Biochemist: What surface does this nanobody cover on its target, a putative NAD(P)H nitroreductase from Zymomonas mobilis? Numbering runs sequentially along each chain, not by an antibody scheme.

Target: MLNDYSTAKKLLATRRSGKASQLEAPGPSETDLLWILEIAMRVPDHGKLAPWRFFIVGKKERSALNALFEAALKAEKPNADKKNYEKMNKLAHSAPCLVVVLAKVDKKSSVPIFEQHLSAGAACMNLLLAAHSLGFVGNWLTGWAAFSPTVIKSFGGEEGDLIAGFIFLGTEEKDIEERKRPDVKDIVHKWKSKNKE

Starting nanobody: QVQLVESGGGLVQAGGSLRLSCAASGFTLKKFAAYWYRQAPGKEREWVAAISSSGRYTRYADSVKGRFTISRDNAKNTVYLQMNSLKPEDTAVYYCNVERVTRGGEEYEYWGQGTQVTVSA

Computed backbone of the complex, before any changes:
Amino acid sequence: MLNDYSTAKKLLATRRSGKASQLEAPGPSETDLLWILEIAMRVPDHGKLAPWRFFIVGKKERSALNALFEAALKAEKPNADKKNYEKMNKLAHSAPCLVVVLAKVDKKSSVPIFEQHLSAGAACMNLLLAAHSLGFVGNWLTGWAAFSPTVIKSFGGEEGDLIAGFIFLGTEEKDIEERKRPDVKDIVHKWKSKNKE
Amino acid sequence: QVQLVESGGGLVQAGGSLRLSCAASGFTLKKFAAYWYRQAPGKEREWVAAISSSGRYTRYADSVKGRFTISRDNAKNTVYLQMNSLKPEDTAVYYCNVERVTRGGEEYEYWGQGTQVTVSA
């Protein structure tokens, strides 16, 4: 059974993302969403920099988000066609809940930016785990919009910052299919430092 | 004309039960998620329960888990809240809320006017 959240072990072994465009109401309540975001912050964070910001894009704000995406396309993609605009519109309006995760880096810190980005990625994944632990289904997307300077600036980002993800949450009414996983022997290796003489 | 009407509220003694109904007219509930909220005097409205459009997925606030059951009958165009083991702290106006987002991004949301539930000690 996929998305079995009865125990932490079962959830970790069976969690499967949905598709943002297929996630339906209900989404998390306001109280559950705040809990999800509190849990999302419980990740490794070198130097305690908290290099992540969560932006909840309310249902009433989705048309404004689409307008932002269109403005970004006009400014950055002069050859964008009708399909590009339709894809951004679909992204802006998907799912009953959207959280945008900004990787807000501290360039003055001695902590490498790479580790700050890893922390933001961890927060995105933990956000998904927290949501799934309550019985919701999530989908973590990035795409062109996550790297757009126009979009990043609108979410309070500066030079060096990026959007770590658009995290969509909701209810998946359709059965989710298991994904083929890589063979363990191709991924897991025993490290040996000893070289042949 | 589009309308949601709650019924079934009233006065009940602690430990008692009530069943709230939320009937839709002018539209079909089948594709809507449904919710119950409540608001006690001097407090903010709080979420109580949710049910998906198919009825397969239900969710509850911790304060009511195990005591309240949300259900729906799409053929009767109605959502229910069965409230058992009622406590004085359950006293509130109970509101039905339904929502749907179409694949084109249109949002539909409707609220009922509420029904009073009073639980005496």

Structural biologist: A patch of loops, with some neighboring helix residues. All structures and effects here are computed from models of the complex, not measured. Each mutant is built on, and compared with, the best design so far, the template.

Biochemist: In CDR2, Y57K replaces a tyrosine that rests against target T171 and E173 and hydrogen-bonds to the E172 backbone. Is it worse at binding?

Structural biologist: Yes, it is predicted to be worse. Its placement is uncertain, but lysine may be a poor substitute for the ring's flat surface.

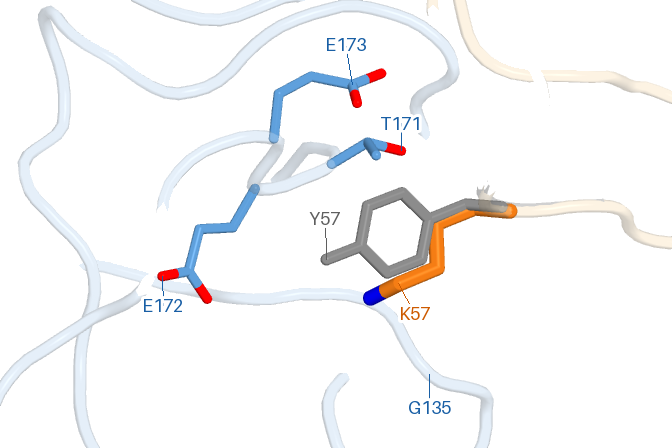
Y57K near target G135, T171, E172 and E173, with the old side chain gray, the new one orange and target residues blue. In every panel, a dashed line is a polar contact in that particular model; the text follows the consensus of the predictions, so the two can differ.

Biochemist: R59M changes an arginine lying against target F136. Does it retain, exceed or fall short of the template's binding?

Structural biologist: It falls far short in the prediction, with no reliable pose. Perhaps this position needs a flat group or hydrogen-bond donor, which methionine lacks.

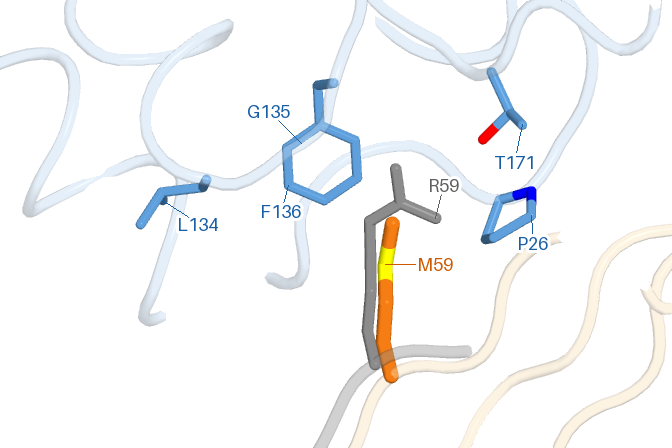
R59M near target P26, L134 and F136.

Biochemist: S54N alters a serine that hydrogen-bonds to target E173 through backbone and side chain. Should it bind worse?

Structural biologist: Yes, far worse is expected. No dependable arrangement emerges; asparagine may be too large for this tight turn.

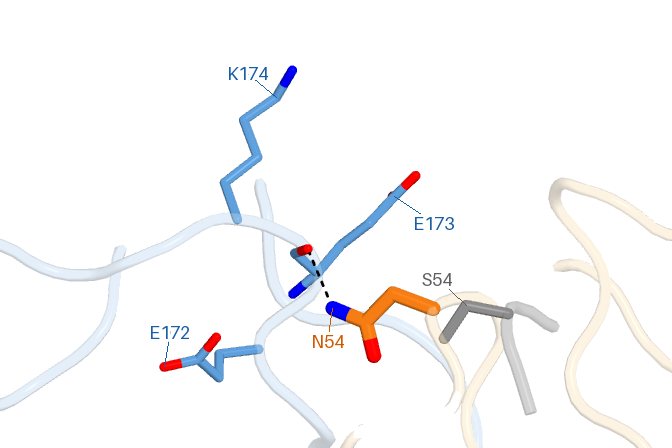
S54N near target E172, E173 and K174.

Biochemist: S53Y/R56K changes two more residues that hydrogen-bond to target E173. Is this mutant worse?

Structural biologist: No, predicted binding is comparable, and the template stays. The tyrosine meets target E24 and E173, and the lysine pairs with target D175. These gains may offset the lost hydrogen bonds, including one from the binder's S54 backbone.

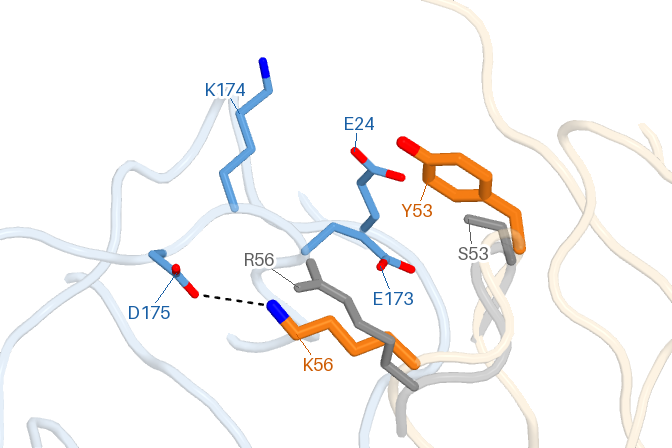
S53Y/R56K near target E24, E173 and D175.

Biochemist: In CDR3, R103S removes an arginine close to target K174. How does it compare?

Structural biologist: It exceeds the template's predicted binding and replaces it. Serine touches target S21, and relief of charge repulsion probably helps, although binder Y57 loses its hydrogen bond.

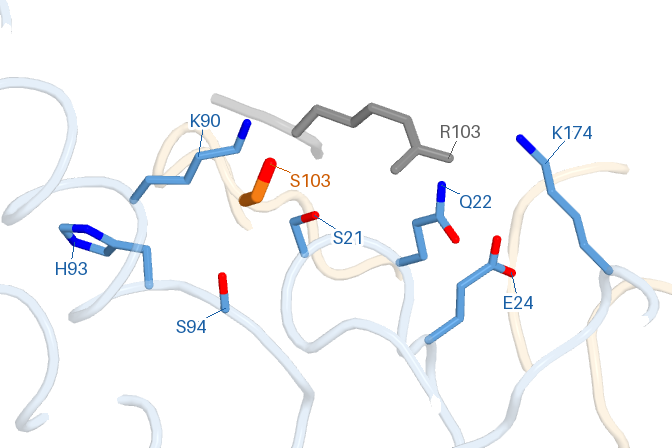
R103S near target S21, S94 and K174.

Biochemist: E99S removes a glutamate that touches target A25 and forms a salt bridge with target K59. Should we expect weaker binding?

Structural biologist: Yes, much weaker in the model. The pose is unresolved, so blaming the lost charge pair is an inference.

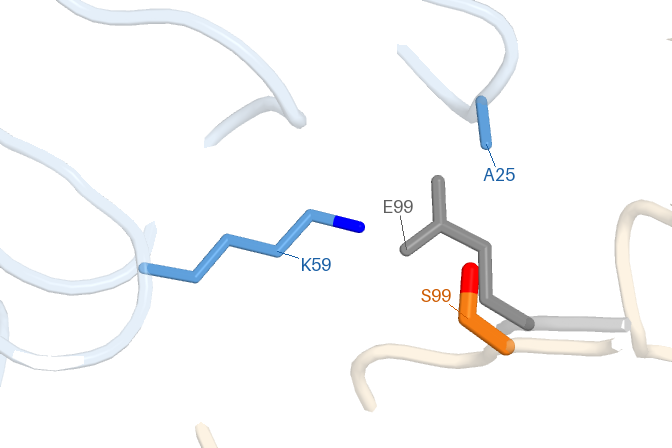
E99S near target A25 and K59.

Biochemist: Y57E replaces the tyrosine, now resting only on target T171. Is it worse?

Structural biologist: Yes, predicted binding drops sharply, without a trustworthy pose. It probably misses the ring, and its charge may repel target E173.

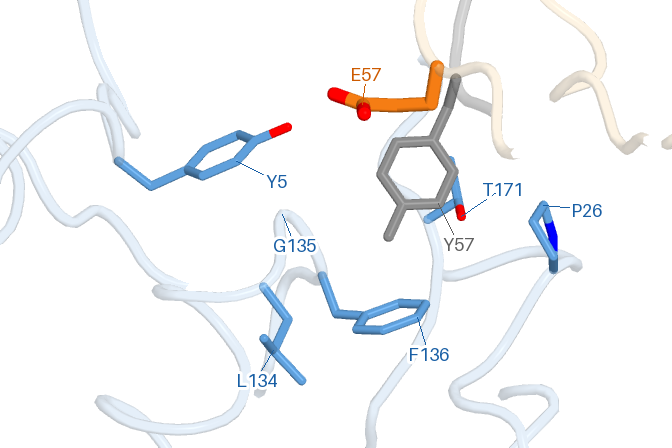
Y57E near target G135, F136 and T171.

Biochemist: R59W replaces an arginine that now pairs with target D32, touches L134 and F136, and hydrogen-bonds to the L134 backbone. Does it match, beat or trail the template?

Structural biologist: It is predicted to beat it and is carried forward. Tryptophan keeps the hydrogen bond while covering target P26, F136 and T171, which plausibly outweighs the lost salt bridge. Binder R56 also pairs with target E173.

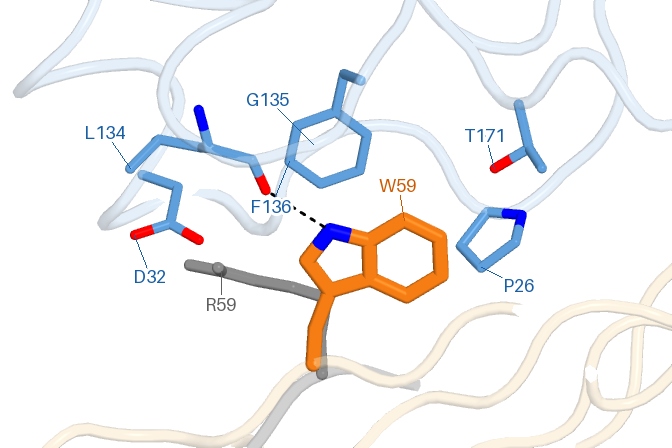
R59W near target P26, D32, L134, F136 and T171.

Biochemist: In CDR1, A33V enlarges an alanine nestled against target A25 and P26. Should binding suffer?

Structural biologist: Yes, severely, by the prediction. The mutant has no clear placement; there may be no room for a branched side chain.

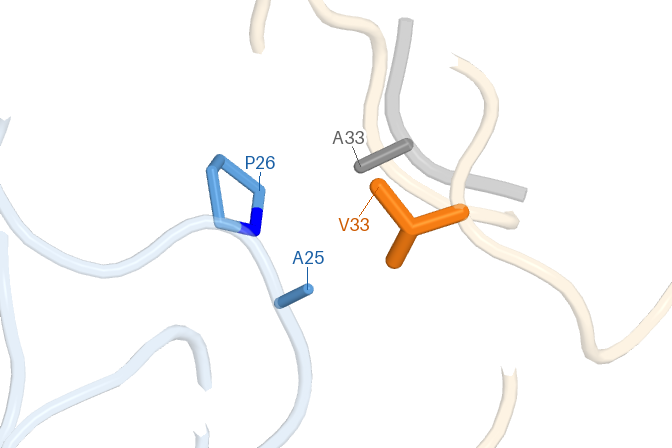
A33V near target A25 and P26.

Biochemist: Y57D puts aspartate where the ring meets target T171. Is that worse?

Structural biologist: Yes, computed binding is weaker. Aspartate only grazes that threonine, and binder S54 loses its backbone bond to target E173, though binder R56 gains a bond to target E172. All three replacements suggest that the ring matters.

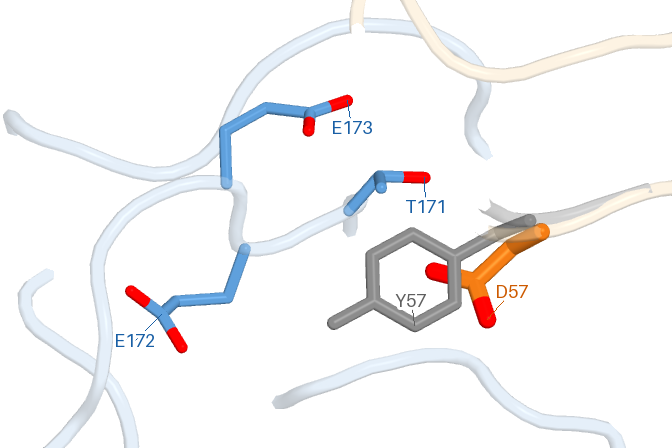
Y57D near target T171, E172 and E173.

Biochemist: S52Q lengthens a serine hydrogen-bonded to target E173. Does binding hold, rise or fall?

Structural biologist: It falls steeply in the model. No convincing pose appears, but glutamine could overshoot a partner that serine reaches neatly.

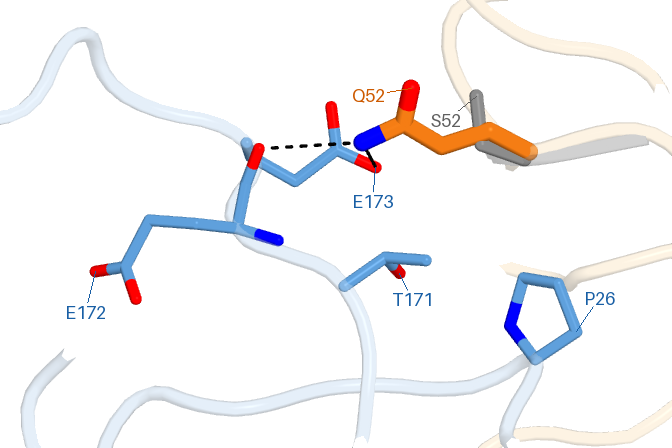
S52Q near target P26, T171 and E173.

Biochemist: S53R changes the next serine, bonded to target E173 through backbone and hydroxyl. In deciding what to keep, should we expect a loss?

Structural biologist: No, it is predicted to bind better and becomes the template. Arginine keeps the backbone bond, lies along target E24 and E173, and forms a salt bridge with E24. Its reach and charge seem to suit this acidic patch.

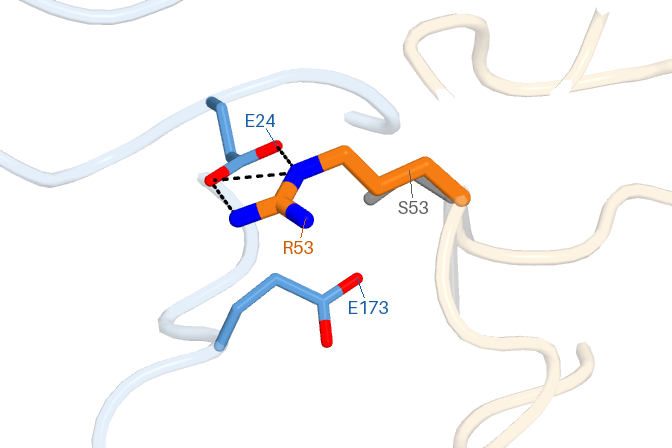
S53R near target E24 and E173.

Biochemist: W59R restores arginine in place of the ring that covers target P26, F136 and T171 and bonds to L134. Is it worse?

Structural biologist: Yes, worse as modelled. Arginine touches target F136 and bonds to the G135 backbone, while binder A33 loses contact with target P26. Tryptophan's broader packing again seems valuable.

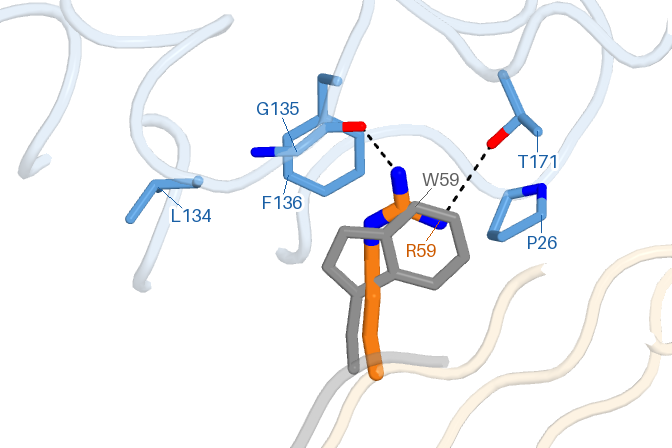
W59R near target P26, G135, F136 and T171.

Biochemist: G105K adds a side chain to a CDR3 glycine that just brushes target H93. Where does it stand?

Structural biologist: Ahead in predicted binding, so it is the new template. Lysine only skims target N89 and H93, which explains little. Binder V101 and S103 gain contacts with target P96 and S21, respectively, so the loop may settle differently.

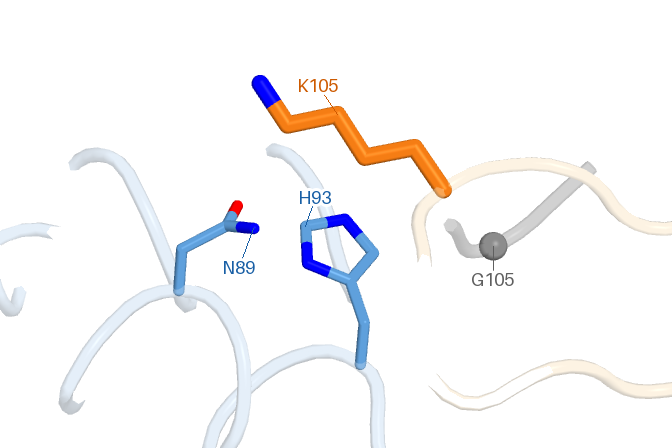
G105K near target N89 and H93.

Biochemist: R53S takes away the arginine that pairs with target E24 and lies against E173. Should it bind worse?

Structural biologist: Yes, that is the prediction. Serine regains its hydroxyl bond to target E173, and binder E109 pairs with target K59, but apparently these do not compensate.

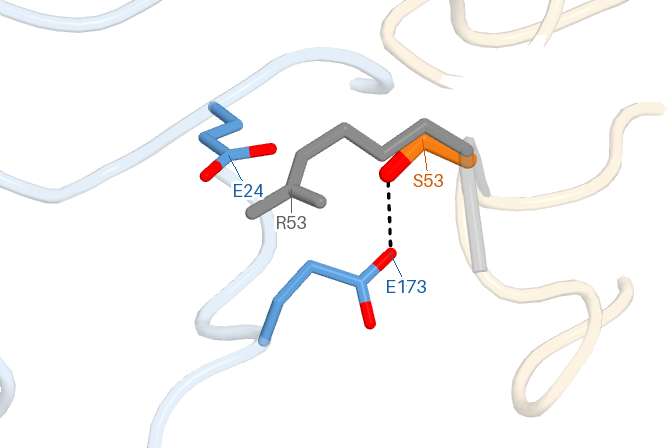
R53S near target E24 and E173.

Biochemist: Y35L/E106P changes a CDR1 tyrosine touching target P26 and a CDR3 glutamate with no lasting target contact. Is it worse?

Structural biologist: No, it is predicted to be better, and both mutations are kept. Leucine makes no stable contact, while proline sits against target H93. Binder S103 hydrogen-bonds to target S94, and binder G104 to target H93, backbone to backbone, though binder R53 packs less against target E24. Proline may stiffen the loop usefully, but neither mutation is tested alone.

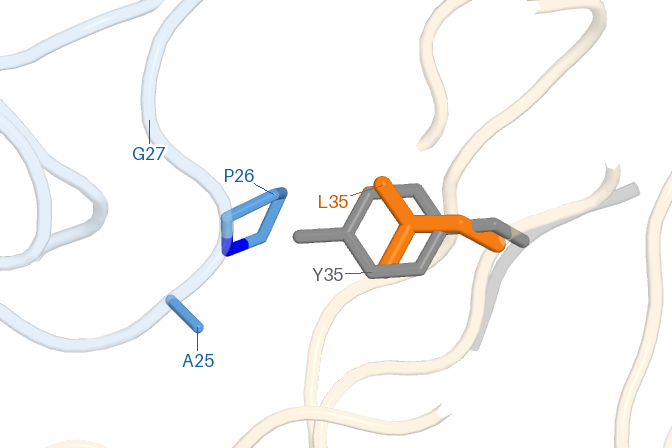
Y35L near target A25, P26 and G27.

Biochemist: T102V alters a threonine that hardly reaches target H93. Does it retain, exceed or fall short of the template's binding?

Structural biologist: It retains it in the prediction, and the template stays. Valine makes the same glancing contact, suggesting the hydroxyl contributes little.

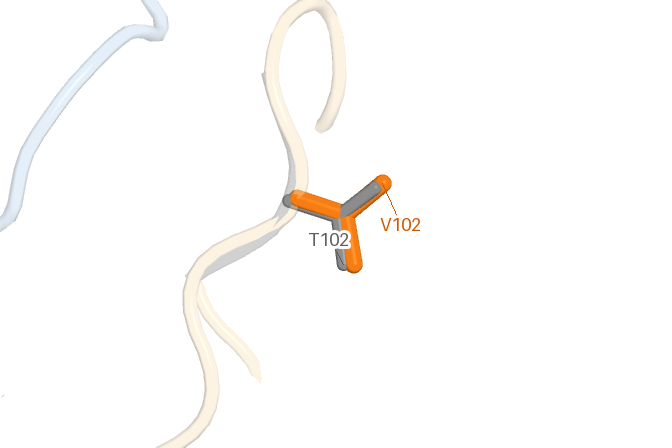
T102V, with no target residue close enough to draw.

Biochemist: Which design is best overall?

Structural biologist: The one carrying Y35L/S53R/R59W/R103S/G105K/E106P. It has a confidently modelled interface and is predicted to bind far better than the start.

Its sequence: QVQLVESGGGLVQAGGSLRLSCAASGFTLKKFAALWYRQAPGKEREWVAAISRSGRYTWYADSVKGRFTISRDNAKNTVYLQMNSLKPEDTAVYYCNVERVTSGKPEYEYWGQGTQVTVSA

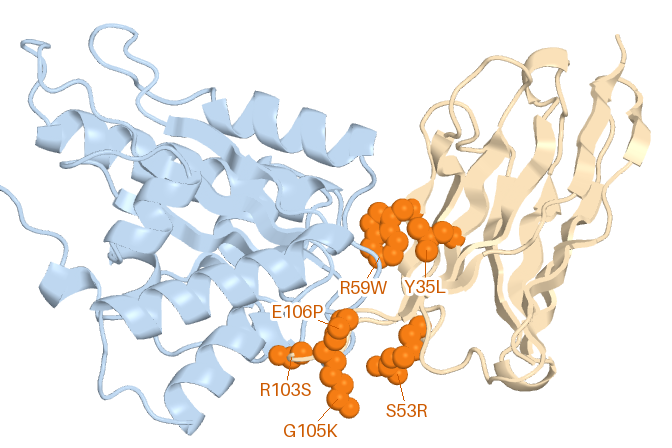
The final complex, with the target pale blue, the binder pale orange and side chains that differ from the start as orange spheres.

Biochemist: So what does this target want from a binder?

Structural biologist: The predictions favor a CDR2 that surrounds target E173 with hydrogen bonds, using small serines at 52 and 54, with arginine at 53 also reaching target E24. They favor aromatic rings nearby: tyrosine at 57 against target T171, and tryptophan at 59 over target P26 and F136. In CDR3, they prefer glutamate at 99 near target A25 and K59, serine at 103, and a loop lying closely along target H93 to P96.

They argue against enlarging binder positions 33, 52 or 54, trading either ring for a charged side chain, or placing arginine at 103 beside target K174.